# Nanobody mutations against a Nocardioides winged helix-turn-helix protein

The starting design was a 116-residue nanobody (VHH), modelled against a winged helix-turn-helix domain-containing protein from Nocardioides. Structures and changes in binding described here were all computed, not measured.

Target: MLAVQDVRLDPETGQVWRGDDEIRLARKELQLLRALMARPGDIVTRGELMSEVWQTSFYTSSKTIDVHLGWLRRKLGDDPRNPTLITTHRGRGLRFETHAAGRGA

Starting nanobody: EVQLQASGGGLVQAGGSLRLSCAASRSLLDFIFVGWYRQAPGKQRELVASIFSDGYKFYPDSVKGRFAISRDNAENTVYLQMNSLKPEDTAVYYCNTLDSSGKRFWGQGTQVTVSS

Predicted complex (target, then binder):
């Protein structure tokens, strides 16, 4: 079980919860969340995400990651204008935050 | 406050093995995550193994099949067994924890040097 903040992901079943609510994710959304939650608080590069989730060694489009991130955030209730779960670090990658106080410094 | 003491580093020939230890100042059951990280000079720090509170383990592809994380809850100690070592594994190795509030604690590093 990957568990960070109030999000839990069961890597055997693919089940995801936010608090008490089970969240249904599409396969690529699940794989994206799993890759991030396996490295809590660490920036995961877009190249690493493309390799692990889309199994490609070349970076063809940031649009693929961004589209799936948008769907993932909406399903988790993570506001893209003020995210508390998944933050974007321009030029570096994505991070699953270890606590909700990620708003501002 | 959490103190973490990493040990077991040293000089080893390529193809060899080392076992690192990380002793925690309080129960490992207080942590949601324990990770081993490494940093070589001029490189970014990277995760090489982790274990979650229920025993789920993660390894990046660079070390998968060669490194194994384990824990001993009675001794409050997490281990990293490193096998088939390569010169590119040369780095300072650190252990790290997250508590239930998401606060991160770092241990002192232990040097691992793999000679050809």
């Amino acid at each position: 079980m990957l568990a960070v903040q109030d999000v839990r992901l069961d890597p055997e079943t693919g089940q995801v919860w936010r608090g008490d609510d089970e969240i249904r994710l599409a396969r690529k959304e699940l794989q994206l969340l799993r890759a991030l939650m396996a490295r809590p608080g660490d920036i995961v590069t877009r190249g690493e995400l493309m390799s692990e989730v889309w199994q490609t060694s070349f970076y063809t489009s940031s649009k693929t990651i961004d589209v799936h991130l948008g769907w993932l955030r909406r399903k988790l209730g993570d506001d893209p204008r003020n995210p508390t779960l998944i933050t974007t670090h321009r030029g570096r990658g994505l991070r699953f935050e270890t606590h909700a106080a990620g708003r501002g410094a | 406050e959490v103190q973490l003491q990493a040990s077991g580093g040293g000089l080893v020939q390529a193809g060899g093995s080392l076992r690192l230890s990380c002793a925690a100042s309080r129960s490992l059951l207080d942590f949601i995550f324990v990770g081993w990280y490494r940093q070589a000079p001029g490189k970014q720090r990277e995760l090489v193994a982790s274990i979650f509170s229920d025993g789920y383990k993660f390894y990046p592809d660079s070390v998968k099949g060669r490194f194994a994380i384990s824990r001993d809850n009675a001794e409050n100690t997490v281990y990293l067994q490193m096998n088939s070592l390569k010169p590119e594994d040369t780095a300072v190795y650190y252990c790290n924890t997250l508590d239930s509030s998401g606060k991160r604690f770092w241990g002192q590093g232990t040097q691992v040097t793999v000679s050809s």

Numbering runs sequentially along each chain and follows no antibody scheme.

The nanobody sat across the target's N-terminus, a helix end and neighbouring loops. In CDR2, Phe52 lay against target Leu2, Ala38 and Pro40, Tyr56 against Leu2 and Pro11, and Phe58 against Ala38 and Arg39, while Asp54 hydrogen-bonded to the Met1 backbone. Phe33 of CDR1 rested on target Pro40. In CDR3, Leu98 contacted target Pro40 and Thr98, the Gly102 backbone hydrogen-bonded to Thr98, and Arg104 to the Pro40 backbone. Framework Tyr37 hydrogen-bonded to target Asp42, and Leu47 leaned on Arg39.

A script chose the mutations, which are all in the nanobody, and applied them to the best design so far.

## D54V/F58V

Against the starting design, D54V/F58V was predicted to make a far poorer binder. Val54 still touched target Met1 but lost the hydrogen bond to its backbone, which a hydrocarbon side chain cannot make. Val58 kept target Ala38 and lost Arg39. Either change could have contributed.

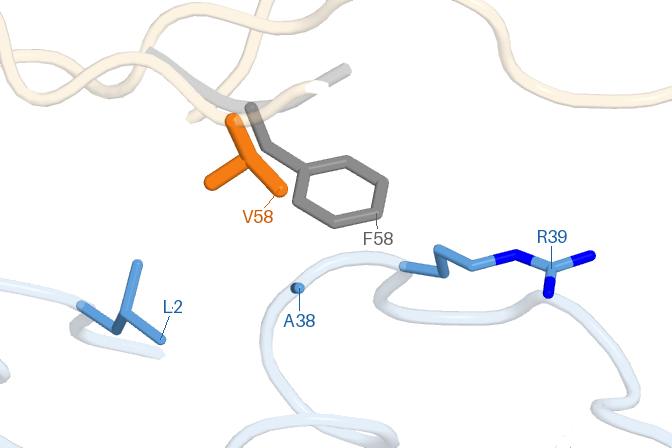
F58V near target Leu2, Ala38 and Arg39, with the old side chain gray, the new one orange and target residues blue. In every panel, a dashed line is a polar contact in that particular model; the description keeps to bonds found in a majority of the models.

## F52D/Y56W

F52D/Y56W was likely very detrimental to binding relative to the starting design. The candidate had no reliable placement, so its contacts are unknown. Asp52 may have been a poor match for nonpolar target Leu2, Ala38 and Pro40, and Trp56 may have needed more room beside Leu2 and Pro11.

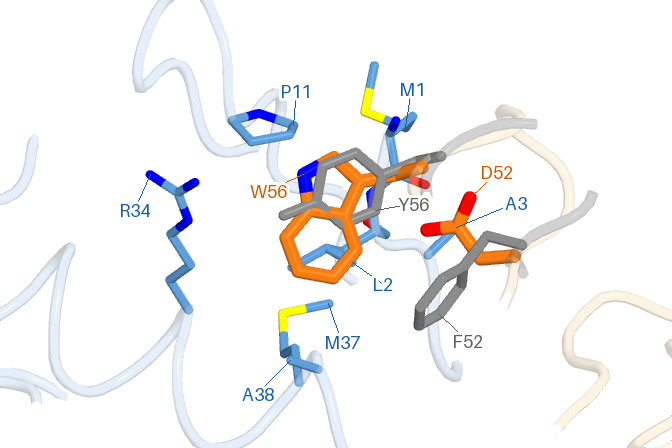
F52D/Y56W laid onto the earlier pose, near target Leu2, Pro11 and Ala38.

## Y56D/G102F

Y56D/G102F greatly weakened the predicted interaction, and the binding position became uncertain. Asp56 replaced the ring that had covered target Leu2 and Pro11 with a short, charged group. Phe102 added bulk where glycine, with its unusually flexible backbone, had approached target Thr98.

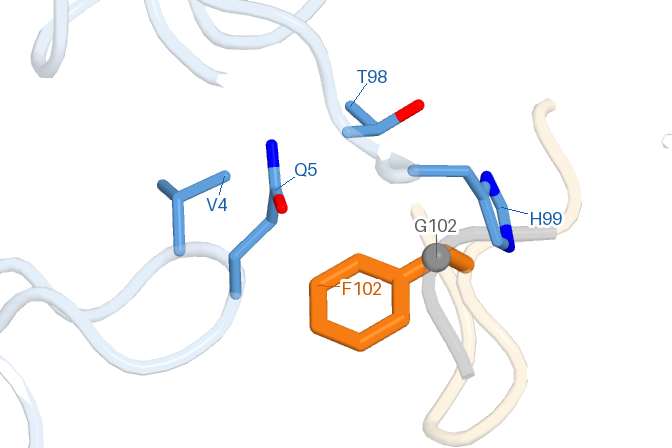
G102F near target Val4, Thr98 and His99.

## I32Y/F33M

For I32Y/F33M, the prediction was strongly unfavorable. Ile32 had only grazed target Ala3, whereas Tyr32 lay against it and hydrogen-bonded to its backbone. Met33 stayed on target Pro40.

Elsewhere, Phe52 lost target Pro40, Asp54 lost its packing against Met1, and Gly102 lost its hydrogen bond to Thr98. Nanobody Glu46 also came near the like-charged target Glu48. The local gain apparently came with a costly shift across the interface.

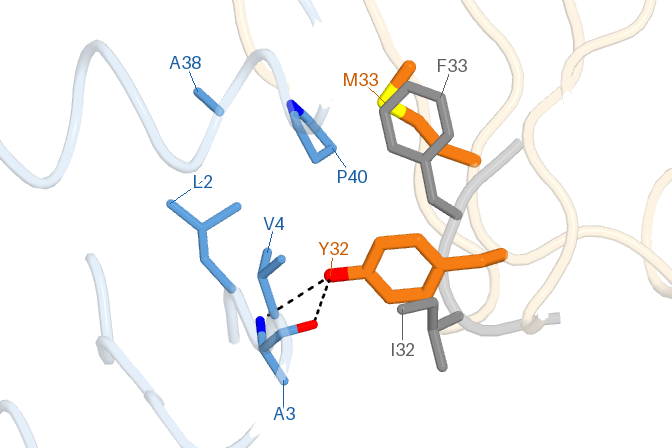
I32Y/F33M near target Ala3, Val4 and Pro40.

## F58V/L98V

Compared with the starting design, F58V/L98V was predicted to make a better binder, and it became the best design so far. Val58 gave up target Arg39 and only brushed Leu2 and Ala38. Val98 kept target Thr98 but lost Pro40. Arg104 moved its hydrogen bond from the target's Pro40 backbone to that of Gly41, and settled against that residue.

These contacts do not readily explain the gain. Since F58V was tolerated here, D54V became the likelier cause of the earlier D54V/F58V result.

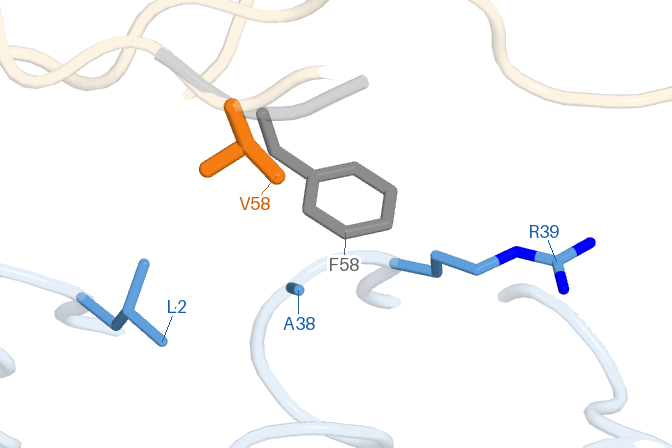
F58V near target Leu2, Ala38 and Arg39.

## V58M/R104N

Relative to the best design so far, now carrying F58V/L98V, V58M/R104N was expected to be very harmful to binding. No dependable pose emerged. Arg104 had hydrogen-bonded to target Gly41 and formed a salt bridge with Asp42, and the shorter, neutral asparagine cannot supply that charge pairing. The effect of the longer Met58 could not be separated out.

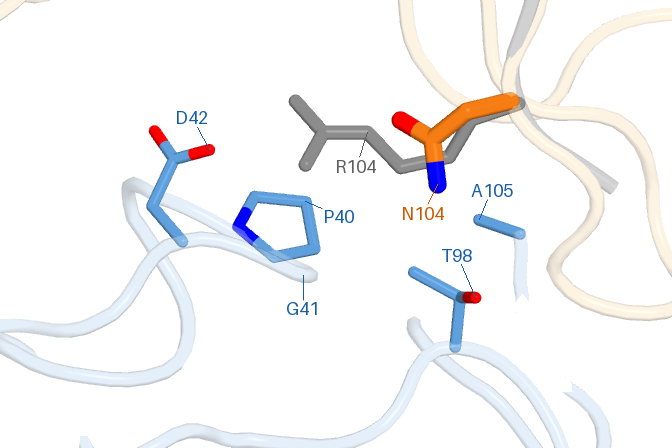
R104N laid onto the earlier pose, near target Pro40, Gly41 and Asp42.

## F52V/D54M

F52V/D54M sharply weakened the modelled interaction and left the nanobody's position unresolved. Valine was probably too small to span target Leu2, Ala38 and Pro40 as Phe52 had. Met54 also lacked the carboxylate that had suited the Met1 backbone.

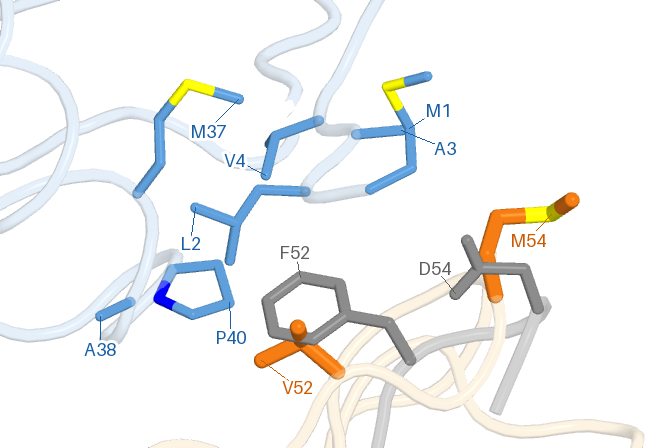
F52V/D54M near target Met1, Leu2, Ala38 and Pro40.

## F33L/F52I

The computed verdict on F33L/F52I was heavily unfavorable, with no trustworthy pose. Both original rings had contacted target Pro40. Proline stacks well against aromatic faces, so branched side chains may have been poor substitutes despite being hydrophobic.

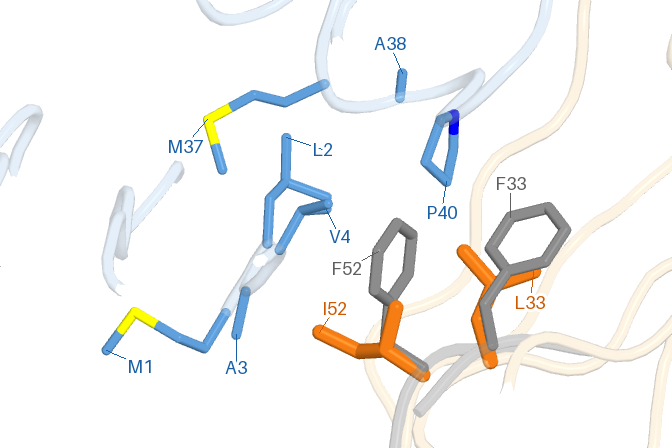
F33L/F52I laid onto the earlier pose, near target Leu2, Ala38 and Pro40.

## V58S/G102W

Against the best design so far, V58S/G102W was predicted to bind far more poorly, and it could not be placed reliably. Ser58 brought a hydroxyl to a position facing nonpolar target Leu2 and Ala38. Trp102, like Phe102 earlier, may have crowded the backbone's approach to target Thr98.

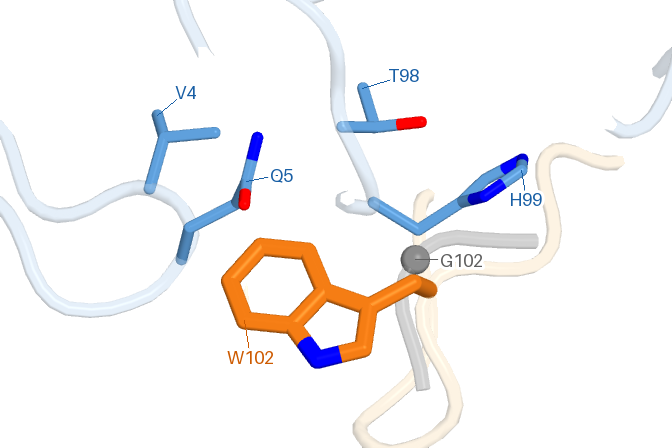
G102W laid onto the earlier pose, near target Val4, Thr98 and His99.

## F52L/V98W

F52L/V98W was likely to impair binding severely, and gave no well-defined complex. Leu52 removed the ring from the target's Leu2, Ala38 and Pro40 patch. Trp98 may have been too large for the place valine had occupied against target Thr98.

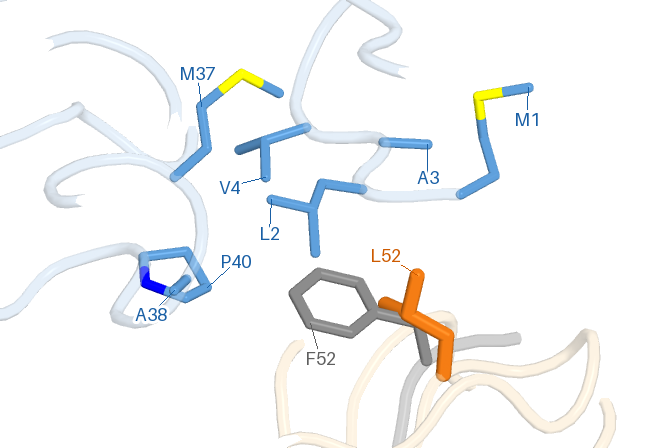
F52L laid onto the earlier pose, near target Leu2, Ala38 and Pro40.

## I32M/F52Y

I32M/F52Y left the predicted interaction much weaker and the pose in doubt. Ile32 had only skimmed target Ala3 and Val4. Tyr52 kept a ring but added a hydroxyl, which the nonpolar patch may not have accommodated, although Met32 could also have been responsible.

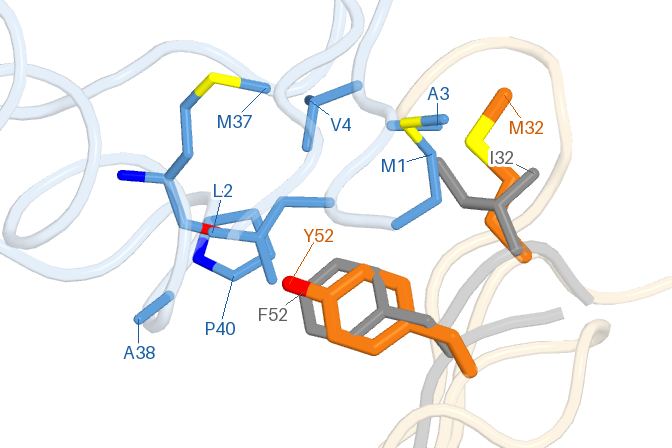
I32M/F52Y laid onto the earlier pose, near target Leu2, Ala3, Val4 and Pro40.

## V58I/V98I

V58I/V98I was computed to be favorable and became the best design so far. Ile58 sat properly against target Leu2 and Ala38, which valine had only brushed. Ile98 kept target Thr98 and regained Pro40, while Arg104 returned from the Gly41 backbone to that of Pro40.

Isoleucine adds one carbon while keeping valine's branching next to the backbone, which plausibly filled small gaps without crowding. The gain belongs to the pair, as neither mutation was tried alone.

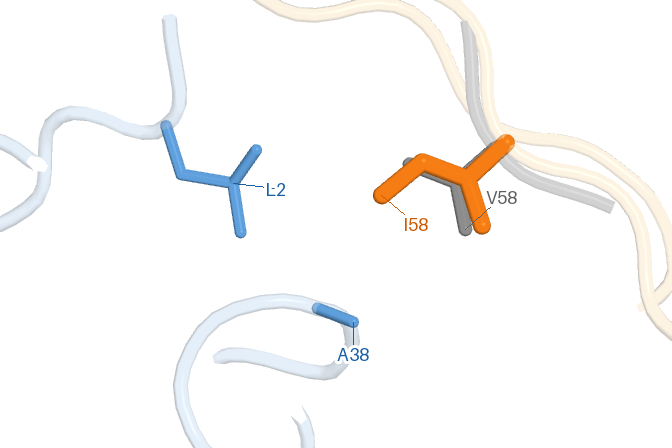
V58I near target Leu2 and Ala38.

## Y56I/R104S

Against the best design so far, now carrying Ile58 and Ile98, Y56I/R104S was predicted to make a much poorer binder, with no settled pose. Ile56 offered less surface than tyrosine for target Leu2 and Pro11. Ser104 lacked the charge for a salt bridge with target Asp42, and probably the reach for the Pro40 backbone.

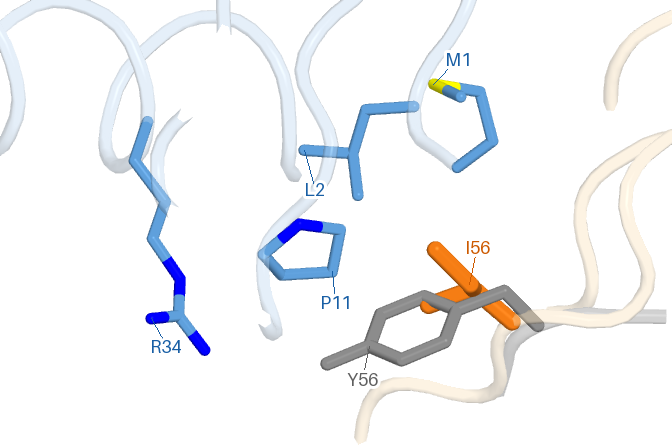
Y56I laid onto the earlier pose, near target Leu2 and Pro11.

## I32V/F33V

I32V/F33V was likely detrimental to binding, though less so than the other rejected candidates. Ile32 had rested on target Val4, but Val32 only grazed Ala3. Val33 hardly reached target Pro40, and Ile58 lost Leu2. The smaller side chains appeared to leave the interface underfilled.

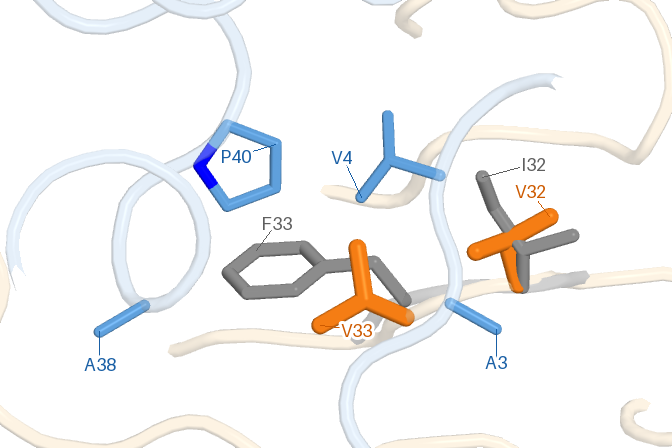
I32V/F33V near target Ala3, Val4 and Pro40.

## F52L/S101W

F52L/S101W greatly reduced the predicted strength of the interaction. Leu52 kept target Leu2 but lost Pro40, and Trp101 stayed as marginal to target Thr98 and His99 as serine had been. Packing was also lost between Leu47 and target Arg39, Asp54 and Met1, and Ile58 and Leu2. This suggested that the ring at 52 helped seat its neighbours, though Trp101 may have played a part.

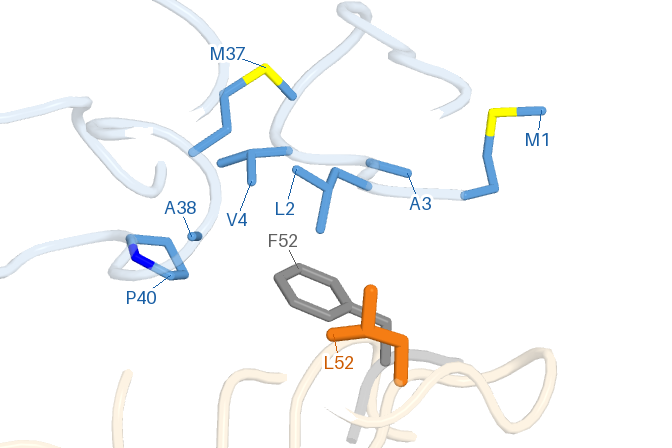
F52L near target Leu2, Ala38 and Pro40.

## D54M/R104H

The prediction for D54M/R104H was decidedly unfavorable, and no credible placement was found. Met54 gave up the carboxylate that had bonded to the target's Met1 backbone. Histidine is shorter than arginine and mostly uncharged at neutral pH, so His104 probably served target Pro40 and Asp42 poorly.

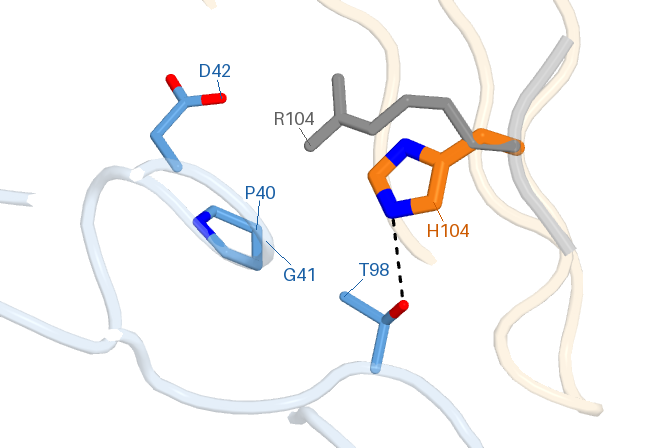
R104H near target Pro40, Gly41 and Asp42.

## Final design

The best design overall carried F58I/L98I, reached through valine at both positions. It was predicted to bind better than the start, and its interface was modelled with confidence.

Final nanobody: EVQLQASGGGLVQAGGSLRLSCAASRSLLDFIFVGWYRQAPGKQRELVASIFSDGYKIYPDSVKGRFAISRDNAENTVYLQMNSLKPEDTAVYYCNTIDSSGKRFWGQGTQVTVSS

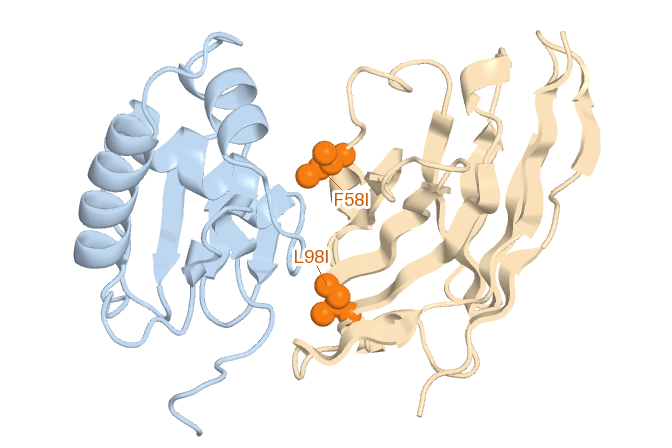
The final complex, with the target pale blue, the nanobody pale orange and the side chains changed by F58I/L98I as orange spheres.

## What the predictions favor for this target

The predictions favor a closely fitted hydrophobic surface over target Leu2 and Pro40. On the nanobody, that meant Phe33 and Phe52 against Pro40, Phe52 and Tyr56 against Leu2, and Ile32 against Val4. Medium-sized, branched side chains suited 58, facing target Leu2 and Ala38, and 98, facing Pro40 and Thr98, with the isoleucine pair faring best.

They also favor keeping the surrounding polar contacts: Asp54 for the target's Met1 backbone, a long, positive Arg104 for Asp42 and the nearby backbone, and a small Gly102 for Thr98. Framework Tyr37 and Leu47 contacted target Asp42 and Arg39 but were never varied.

The changes to avoid appear to be replacing the rings at 33, 52 and 56, putting polar groups on the hydrophobic patch, adding large aromatics at 98 or 102, and removing the charges at 54 and 104. Every candidate carried two mutations, so these preferences are inferences, firmest where several replacements agreed, as at Phe52 and Arg104.